The surface of the divalent-cation tolerance protein CutA covered by this nanobody has three parts: a proline-rich loop bearing an aspartate, strands that present aromatic rings and acidic side chains, and a helical patch of small hydrophobic and charged residues.

Target sequence: MSMTAILTNCPDEAAADAIAEGLILARLAACANRYAPIRSLYHWQGTVAQESEVPLLLKTRPELADRAEAEIRRLHPYDCPPILRIAMEANADFLDWIRAETSG

Starting binder: EVQLLESGGGEVQPGGSLRLSCAASGFTVSTNTMHWYRQAPGKQREWVSTIKPDGSIIYASSVKGRFTISRDNAKNTLYLQMSSLRAEDTAVYYCAKKPEGFSFSLEHAYWGQGTLVTVKP

The two are predicted to dock like this:
Amino acid sequence: MSMTAILTNCPDEAAADAIAEGLILARLAACANRYAPIRSLYHWQGTVAQESEVPLLLKTRPELADRAEAEIRRLHPYDCPPILRIAMEANADFLDWIRAETSG
Amino acid sequence: EVQLLESGGGEVQPGGSLRLSCAASGFTVSTNTMHWYRQAPGKQREWVSTIKPDGSIIYASSVKGRFTISRDNAKNTLYLQMSSLRAEDTAVYYCAKKPEGFSFSLEHAYWGQGTLVTVKP
């Protein structure tokens, strides 16, 4: 038994919280972890840009990953938000809890 | 050439209402993702709401149920209808347009000058 974590970067805490609430209330994720702001560096139109972003980690069943991604995209303020999937192993009782909380 | 002009701010009593407008020029509001942000004194700028070209609308939890984002395509204008205002809503409100082209960040957005909303304590 495995789980999928989904990592997305948000423009601030308010956006991260709105996405987290939406996924949890829809039971598309069992839990959401909002982390402290990070510094992002990237290329933009020929220069190196940087900004502060807020990472959000959502934990769910692998079977819900497509639906979770679609809902994250709908709720996300970015046009092309990063929505990264991470296949994970975890302790069995935690995996059981994830499945129970994402089974409406 | 992209310009955003916010208006409609002012003083209001708690529980009151205001409608903010953002007149846009140099681009078409209905085909762009548009945002409202706010910045309270001494705080960082905070996302409030987004409307996407397909009509999808998203709100920050702190304003959900009280604020309504909308647009008028004929006037090329973005709106924020605010109701049930609280002291915590006191801020300068900004509209924002994403950069031209494909975007995965708001850092390079075009911003207006802002309009001040003051909710009396």
């Amino acid at each position: 038994m495995s789980m999928t974590a989904i990592l997305t970067n948000c423009p601030d805490e308010a956006a991260a919280d709105a996405i987290a609430e939406g996924l949890i209330l829809a039971r598309l994720a069992a839990c959401a972890n909002r982390y402290a702001p990070i510094r992002s560096l990237y290329h933009w139109q020929g220069t190196v840009a940087q900004e502060s972003e807020v990472p959000l980690l959502l934990k769910t069943r692998p079977e819900l990953a497509d639906r979770a991604e679609a809902e994250i995209r709908r709720l996300h303020p970015y046009d092309c938000p990063p929505i990264l999937r991470i296949a994970m192993e975890a302790n069995a009782d935690f995996l059981d809890w994830i499945r129970a909380e994402t089974s409406g | 050439e992209v310009q955003l002009l916010e208006s409609g701010g002012g003083e209001v009593q708690p529980g009151g209402s205001l409608r903010l407008s953002c007149a846009a020029s140099g681009f078409t509001v209905s085909t762009n993702t548009m945002h409202w942000y706010r910045q309270a004194p001494g705080k960082q700028r905070e996302w409030v709401s987004t409307i996407k070209p397909d009509g999808s609308i998203i709100y920050a939890s702190s304003v959900k149920g009280r604020f309504t984002i909308s647009r008028d395509n004929a006037k090329n204008t973005l709106y924020l209808q605010m109701s049930s205002l609280r002291a915590e809503d006191t801020a300068v409100y900004y509209c924002a347009k994403k950069p031209e082209g494909f975007s995965f960040s708001l850092e390079h957005a075009y911003w207006g000058q802002g309009t001040l909303v003051t909710v009396k304590p």

At the outset, the binder's CDR3 lies across target Y42, W44 and E51 on the strands and reaches the target loop at Y78 to C80. CDR1 meets the same loop, CDR2 meets the adjoining helix end, and framework W47 rests against target A14, A15, A18 and P77.

All structures here are computed, and effects on binding are inferred from those models rather than measured. Each trial mutates the incumbent, the best binder so far, and only variants predicted to improve on it are carried forward.

## Trial 1: K98→E

In CDR3, K98 forms a salt bridge with target D79. For the K98→E variant, we would expect stronger binding than the starting design's, and it becomes the incumbent. E98 still lies against D79, now placing like charges together, so the contacts do not explain the gain.

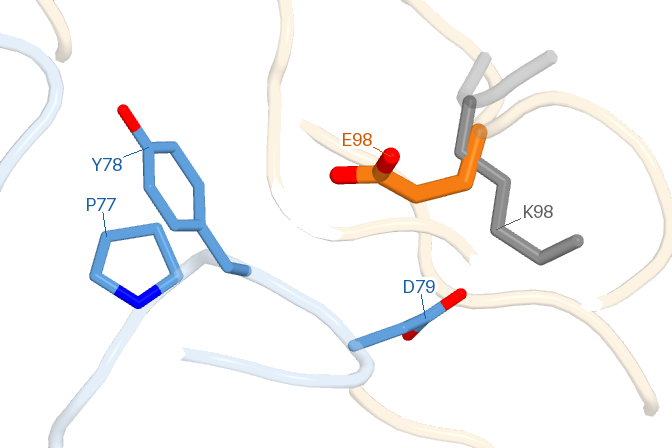
K98→E beside target P77, Y78 and D79, with the old side chain gray, the new one orange and target residues blue. These views use one predicted model apiece and draw its polar contacts as dashes; a bond that most other predictions lack is treated as absent in the text.

## Trial 2: T50→I

T50 in CDR2 only grazes target P77. The predicted consequence of T50→I is greatly weakened binding. The variant has no reliably modelled placement on the target; the site may lack room for a larger side chain.

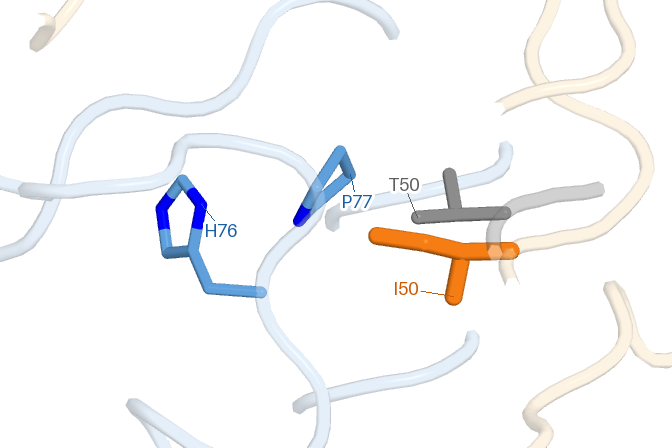
T50→I near target H76 and P77.

## Trial 3: H108→I

H108 in CDR3 rests against target Y42 and W44 and hydrogen-bonds to both. With H108→I in place, predicted binding falls sharply. The complex becomes uncertain, plausibly because isoleucine offers neither a flat ring nor hydrogen-bonding atoms.

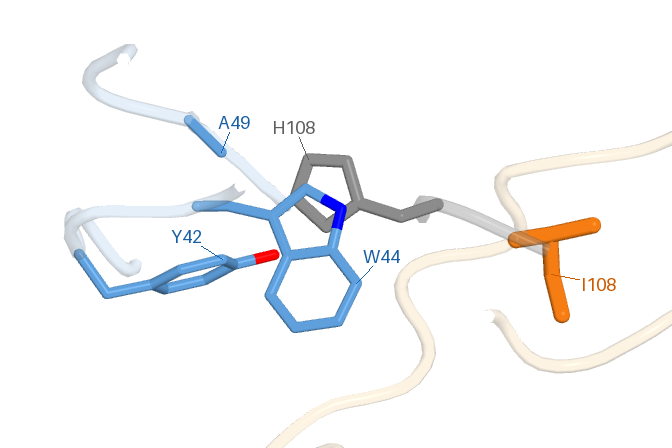
H108→I with target Y42, W44 and A49.

## Trial 4: T33→N

T33 in CDR1 hydrogen-bonds to target D79. We would expect the T33→N variant to bind more strongly than the incumbent, and the mutation is kept alongside E98. N33 merely brushes target P77, Y78 and D79, but binder E98 gains a hydrogen bond to the D79 backbone. The benefit may therefore be indirect.

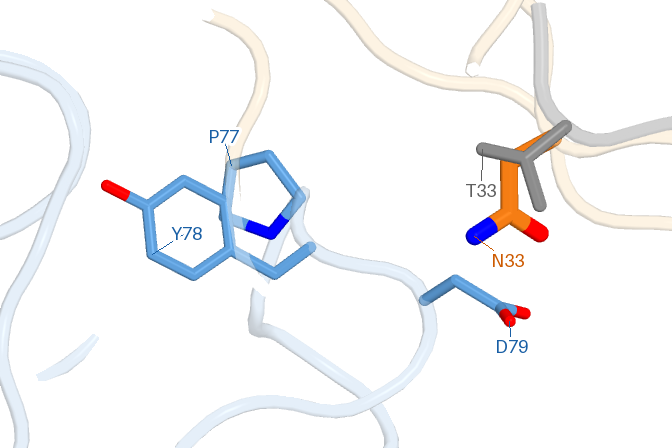
T33→N beside target P77, Y78 and D79.

## Trial 5: K52→L/Y59→I/S105→N

In CDR2, K52 hydrogen-bonds to the backbone of target R73, R74 and H76, and Y59 grazes target A18; in CDR3, S105 hydrogen-bonds to target E51. The computed consequence of K52→L/Y59→I/S105→N is much weaker binding. No dependable arrangement emerges. Losing the lysine's bonds at the helix end is a plausible cause, though the mutations cannot be separated.

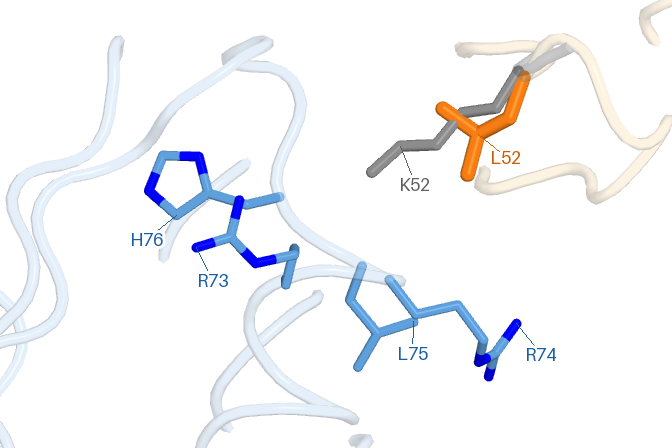
K52→L, with the variant laid onto the earlier design's pose, beside target R73 to H76.

## Trial 6: H108→L

Binder H108 now hydrogen-bonds to target Y42 and lies against both Y42 and W44. With H108→L in place, modelled binding drops steeply. The new contacts cannot be assigned, but the resemblance to isoleucine suggests that hydrophobic bulk alone does not satisfy this aromatic pair.

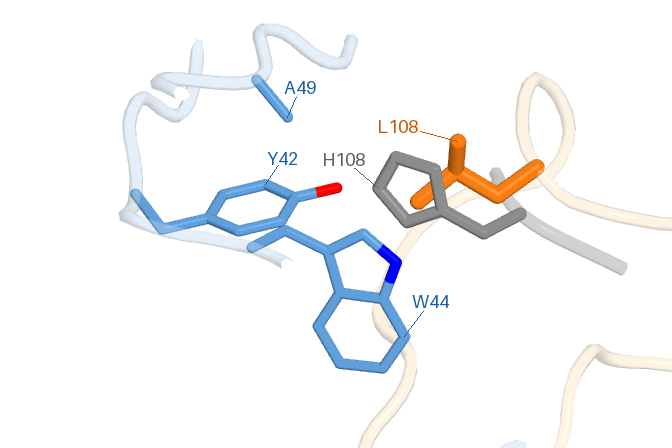
H108→L with target Y42, W44 and A49.

## Trial 7: N33→W

Binder N33 makes only glancing contact with target P77 to D79. For the N33→W variant, we would expect binding far weaker than the incumbent's. Its position on the target is uncertain. An indole is probably too large for a space that accepts threonine and asparagine.

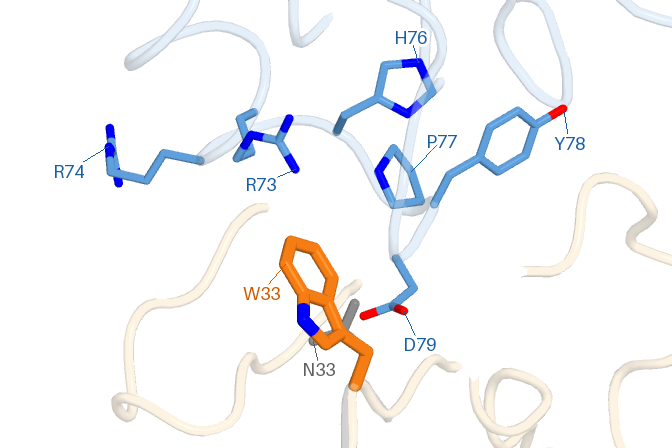
N33→W, with the variant laid onto the earlier design's pose, near target R73, R74 and H76 to D79.

## Trial 8: H35→W/E98→K/S105→Y

H35 in CDR1 rests on target P77. In CDR3, E98 touches target D79 and hydrogen-bonds to its backbone, while S105 bonds to target E51. The predicted result of H35→W/E98→K/S105→Y is a large loss of binding. The model gives no trustworthy complex. Reversing the mutation of trial 1 may contribute, as may crowding by the larger rings, but none can be singled out.

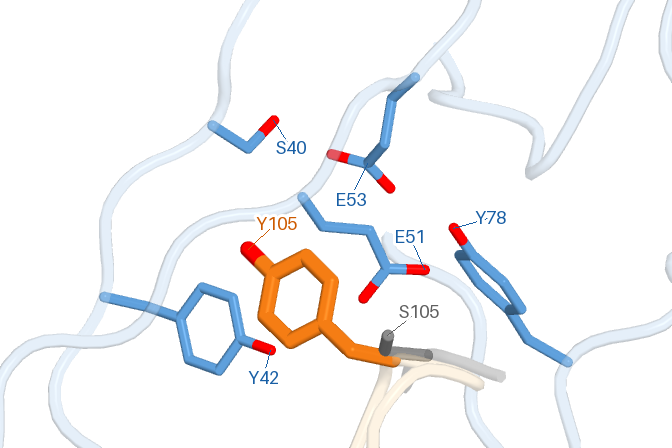
S105→Y among target Y42, E51, E53 and Y78.

## Trial 9: H108→Q

Binder H108 holds its hydrogen bond to target Y42 and its contact with the Y42 and W44 pair. With H108→Q in place, predicted binding falls, though less than with the aliphatic replacements. Q108 preserves these interactions, and binder I58 gains contact with target P77. Hydrogen bonding apparently supplies part of histidine's value, and its ring may supply the rest.

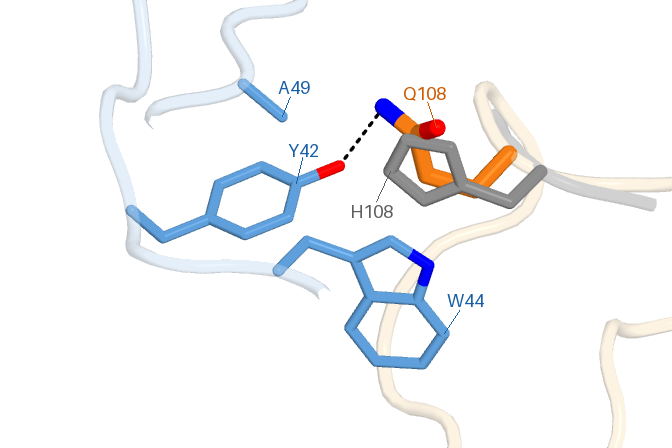
H108→Q with target Y42, W44 and A49.

## Trial 10: S56→K/F102→R/F104→Y

S56 in CDR2 grazes target R74, while F102 and F104 in CDR3 lie against target C80 and Y42, respectively. We would expect S56→K/F102→R/F104→Y to bind far more weakly than the incumbent. Its binding mode is unresolved. Making hydrophobic contacts more polar could be costly, as could placing lysine near an arginine, but the individual effects are unknown.

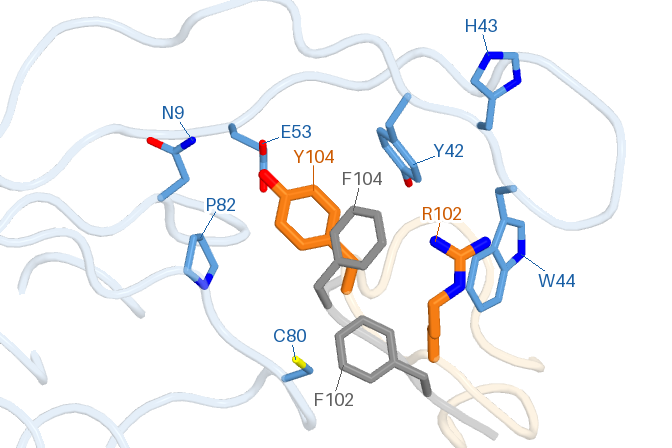
F102→R and F104→Y with target Y42, W44, C80 and P82.

## Trial 11: T50→Y

Binder T50 sits just within reach of target P77. The modelled consequence of T50→Y is severely weakened binding. As with isoleucine, the complex is poorly defined, which suggests that light contact here does not mean spare room.

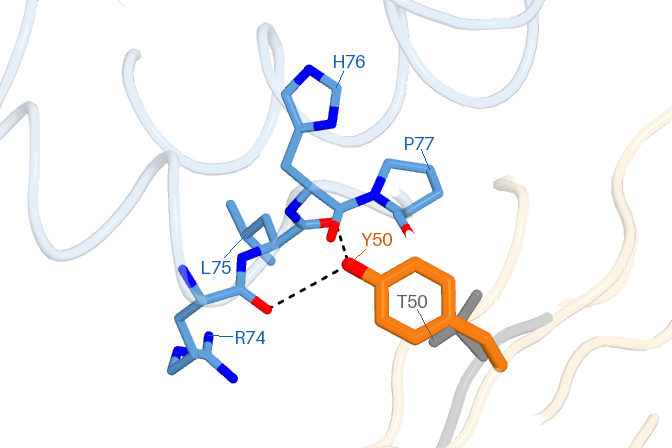
T50→Y near target R74 to P77.

## Trial 12: I58→H

I58 in CDR2 leans against target L75. With I58→H in place, computed binding falls a long way. No reliable contacts can be read, but a polar imidazole is probably a poor partner for the leucine.

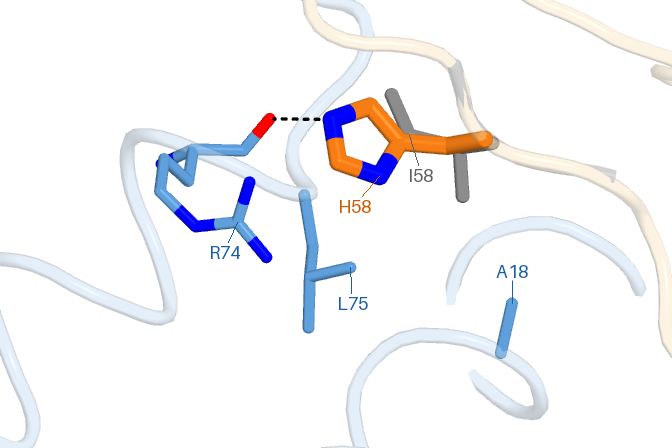
I58→H with target A18, R74 and L75.

## Trial 13: S56→I

Binder S56 scarcely reaches R74 on the target helix. For the S56→I variant, we would expect stronger binding, and it becomes the incumbent. I56 settles against R74, and binder I58 gains contact with target P77. The larger side chain probably covers more of the arginine than serine can.

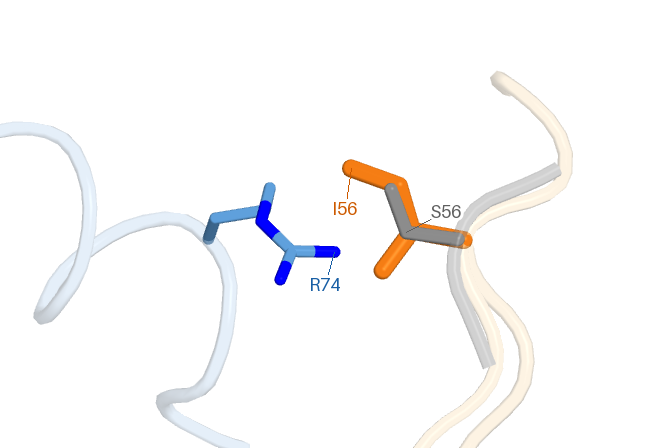
S56→I beside target R74.

## Trial 14: N33→T/E98→N/L106→I

Binder N33 brushes target P77 to D79, and binder E98 bonds to the backbone of D79 despite their like charges. L106 in CDR3 touches target P11 and Y78. The predicted consequence of N33→T/E98→N/L106→I is strengthened binding, and all three mutations are carried forward.

T33 regains its hydrogen bond to target D79, while N98 bonds to D79 and the target P77 backbone. Binder S103 adds a main-chain hydrogen bond with D79. In exchange, I106 touches only target P11, binder I58 leaves target P77, and binder S61 loses its bond to target E21. A neutral hydrogen-bond network around the aspartate plausibly outweighs these losses, although no single mutation can be credited.

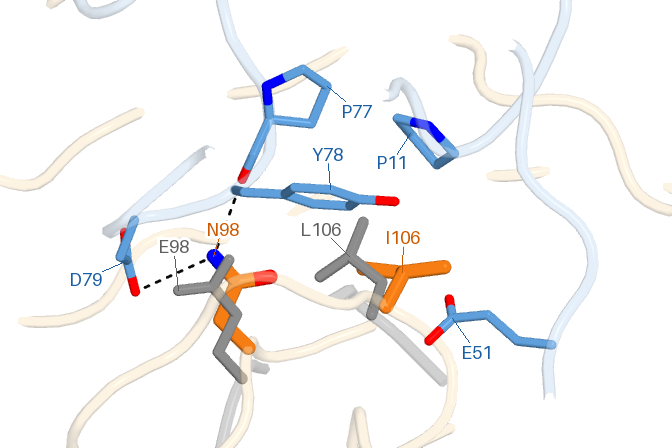
E98→N and L106→I with target P11, E51 and P77 to D79.

## Trial 15: I56→Y

Binder I56 lies against target R74. With I56→Y in place, predicted binding stays about level, so the incumbent stands. Y56 reaches both target R74 and L75, while binder K52 loses its bond to the R74 backbone. The two changes may offset each other.

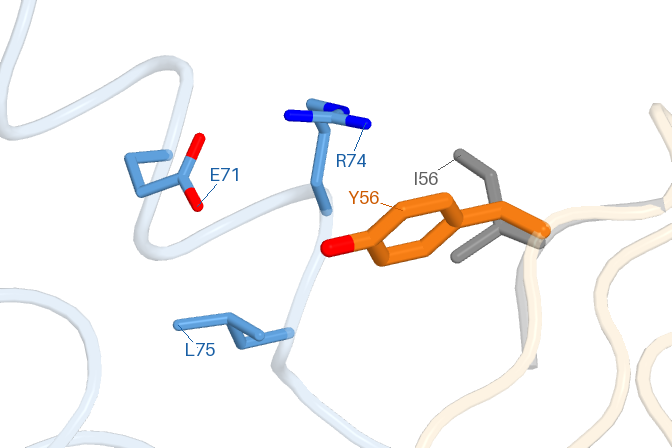
I56→Y with target E71, R74 and L75.

## Trial 16: E107→R

E107 in CDR3 touches the like-charged target E51 and hydrogen-bonds to it through the binder backbone. For the E107→R variant, we would expect binding on par with the incumbent's, and E107 is retained. R107 still touches E51 but trades that bond for one to the target Q50 backbone. Charge seems to matter little here.

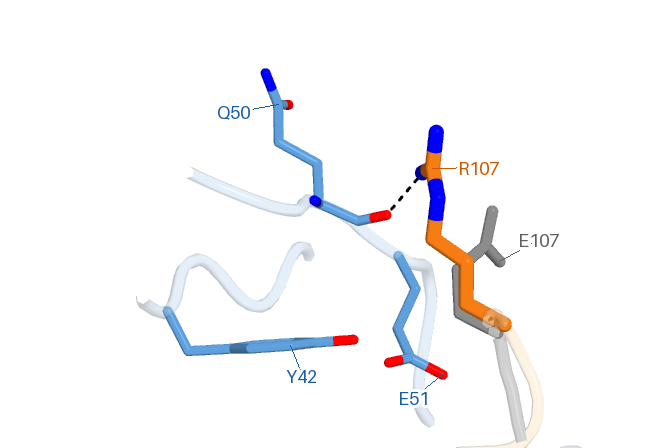
E107→R with target Y42, Q50 and E51.

## Trial 17: I56→E

Binder I56 offers target R74 a nonpolar contact. The computed consequence of I56→E is preserved binding, leaving the incumbent in place. E56 keeps the contact and adds a salt bridge, and binder S61 regains its bond to target E21. Since isoleucine, tyrosine and glutamate fare alike, reaching the arginine probably matters more than complementing its charge.

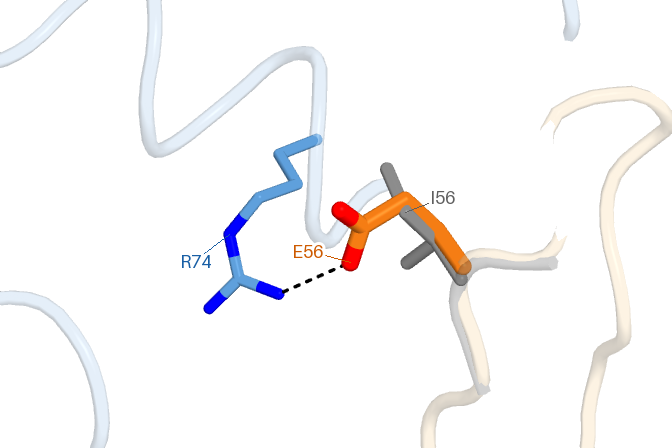
I56→E beside target R74.

## What the surface favors

The best design of the series comes from trial 14. It differs from the start by S56→I/K98→N/L106→I and is predicted to bind far more strongly, with a confidently modelled interface.

Final binder: EVQLLESGGGEVQPGGSLRLSCAASGFTVSTNTMHWYRQAPGKQREWVSTIKPDGIIIYASSVKGRFTISRDNAKNTLYLQMSSLRAEDTAVYYCAKNPEGFSFSIEHAYWGQGTLVTVKP

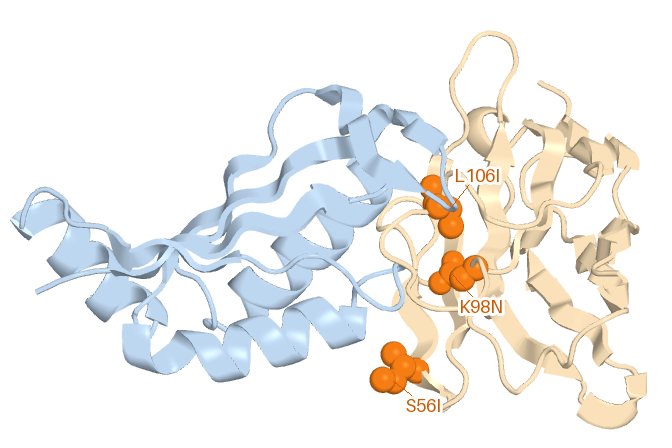
The final complex, with the target pale blue, the binder pale orange and side chains that differ from the start as orange spheres.

At the target loop from P77 to C80, the predictions favor compact, neutral hydrogen-bonding partners: binder T33 and N98, supported by the S103 backbone and flanked by H35 and F102. Against target Y42 and W44, they favor a polar ring at binder position 108, with histidine ahead of glutamine and far ahead of isoleucine or leucine. Binder P99, F104 and S105 complete that patch.

Along the helices, the favored binder keeps W47 over the target alanines, K52 bonded to the target backbone and an aliphatic I58 against target L75. Binder position 56 accepts varied side chains large enough to meet target R74, and position 107 tolerates either glutamate or arginine.

The predictions argue against tryptophan at binder position 33, larger residues at 50, histidine at 58 and lysine at 98, despite its salt bridge. Replacing binder H35, K52, Y59, F102, F104 or S105 also calls for caution, though that evidence comes only from combined mutations.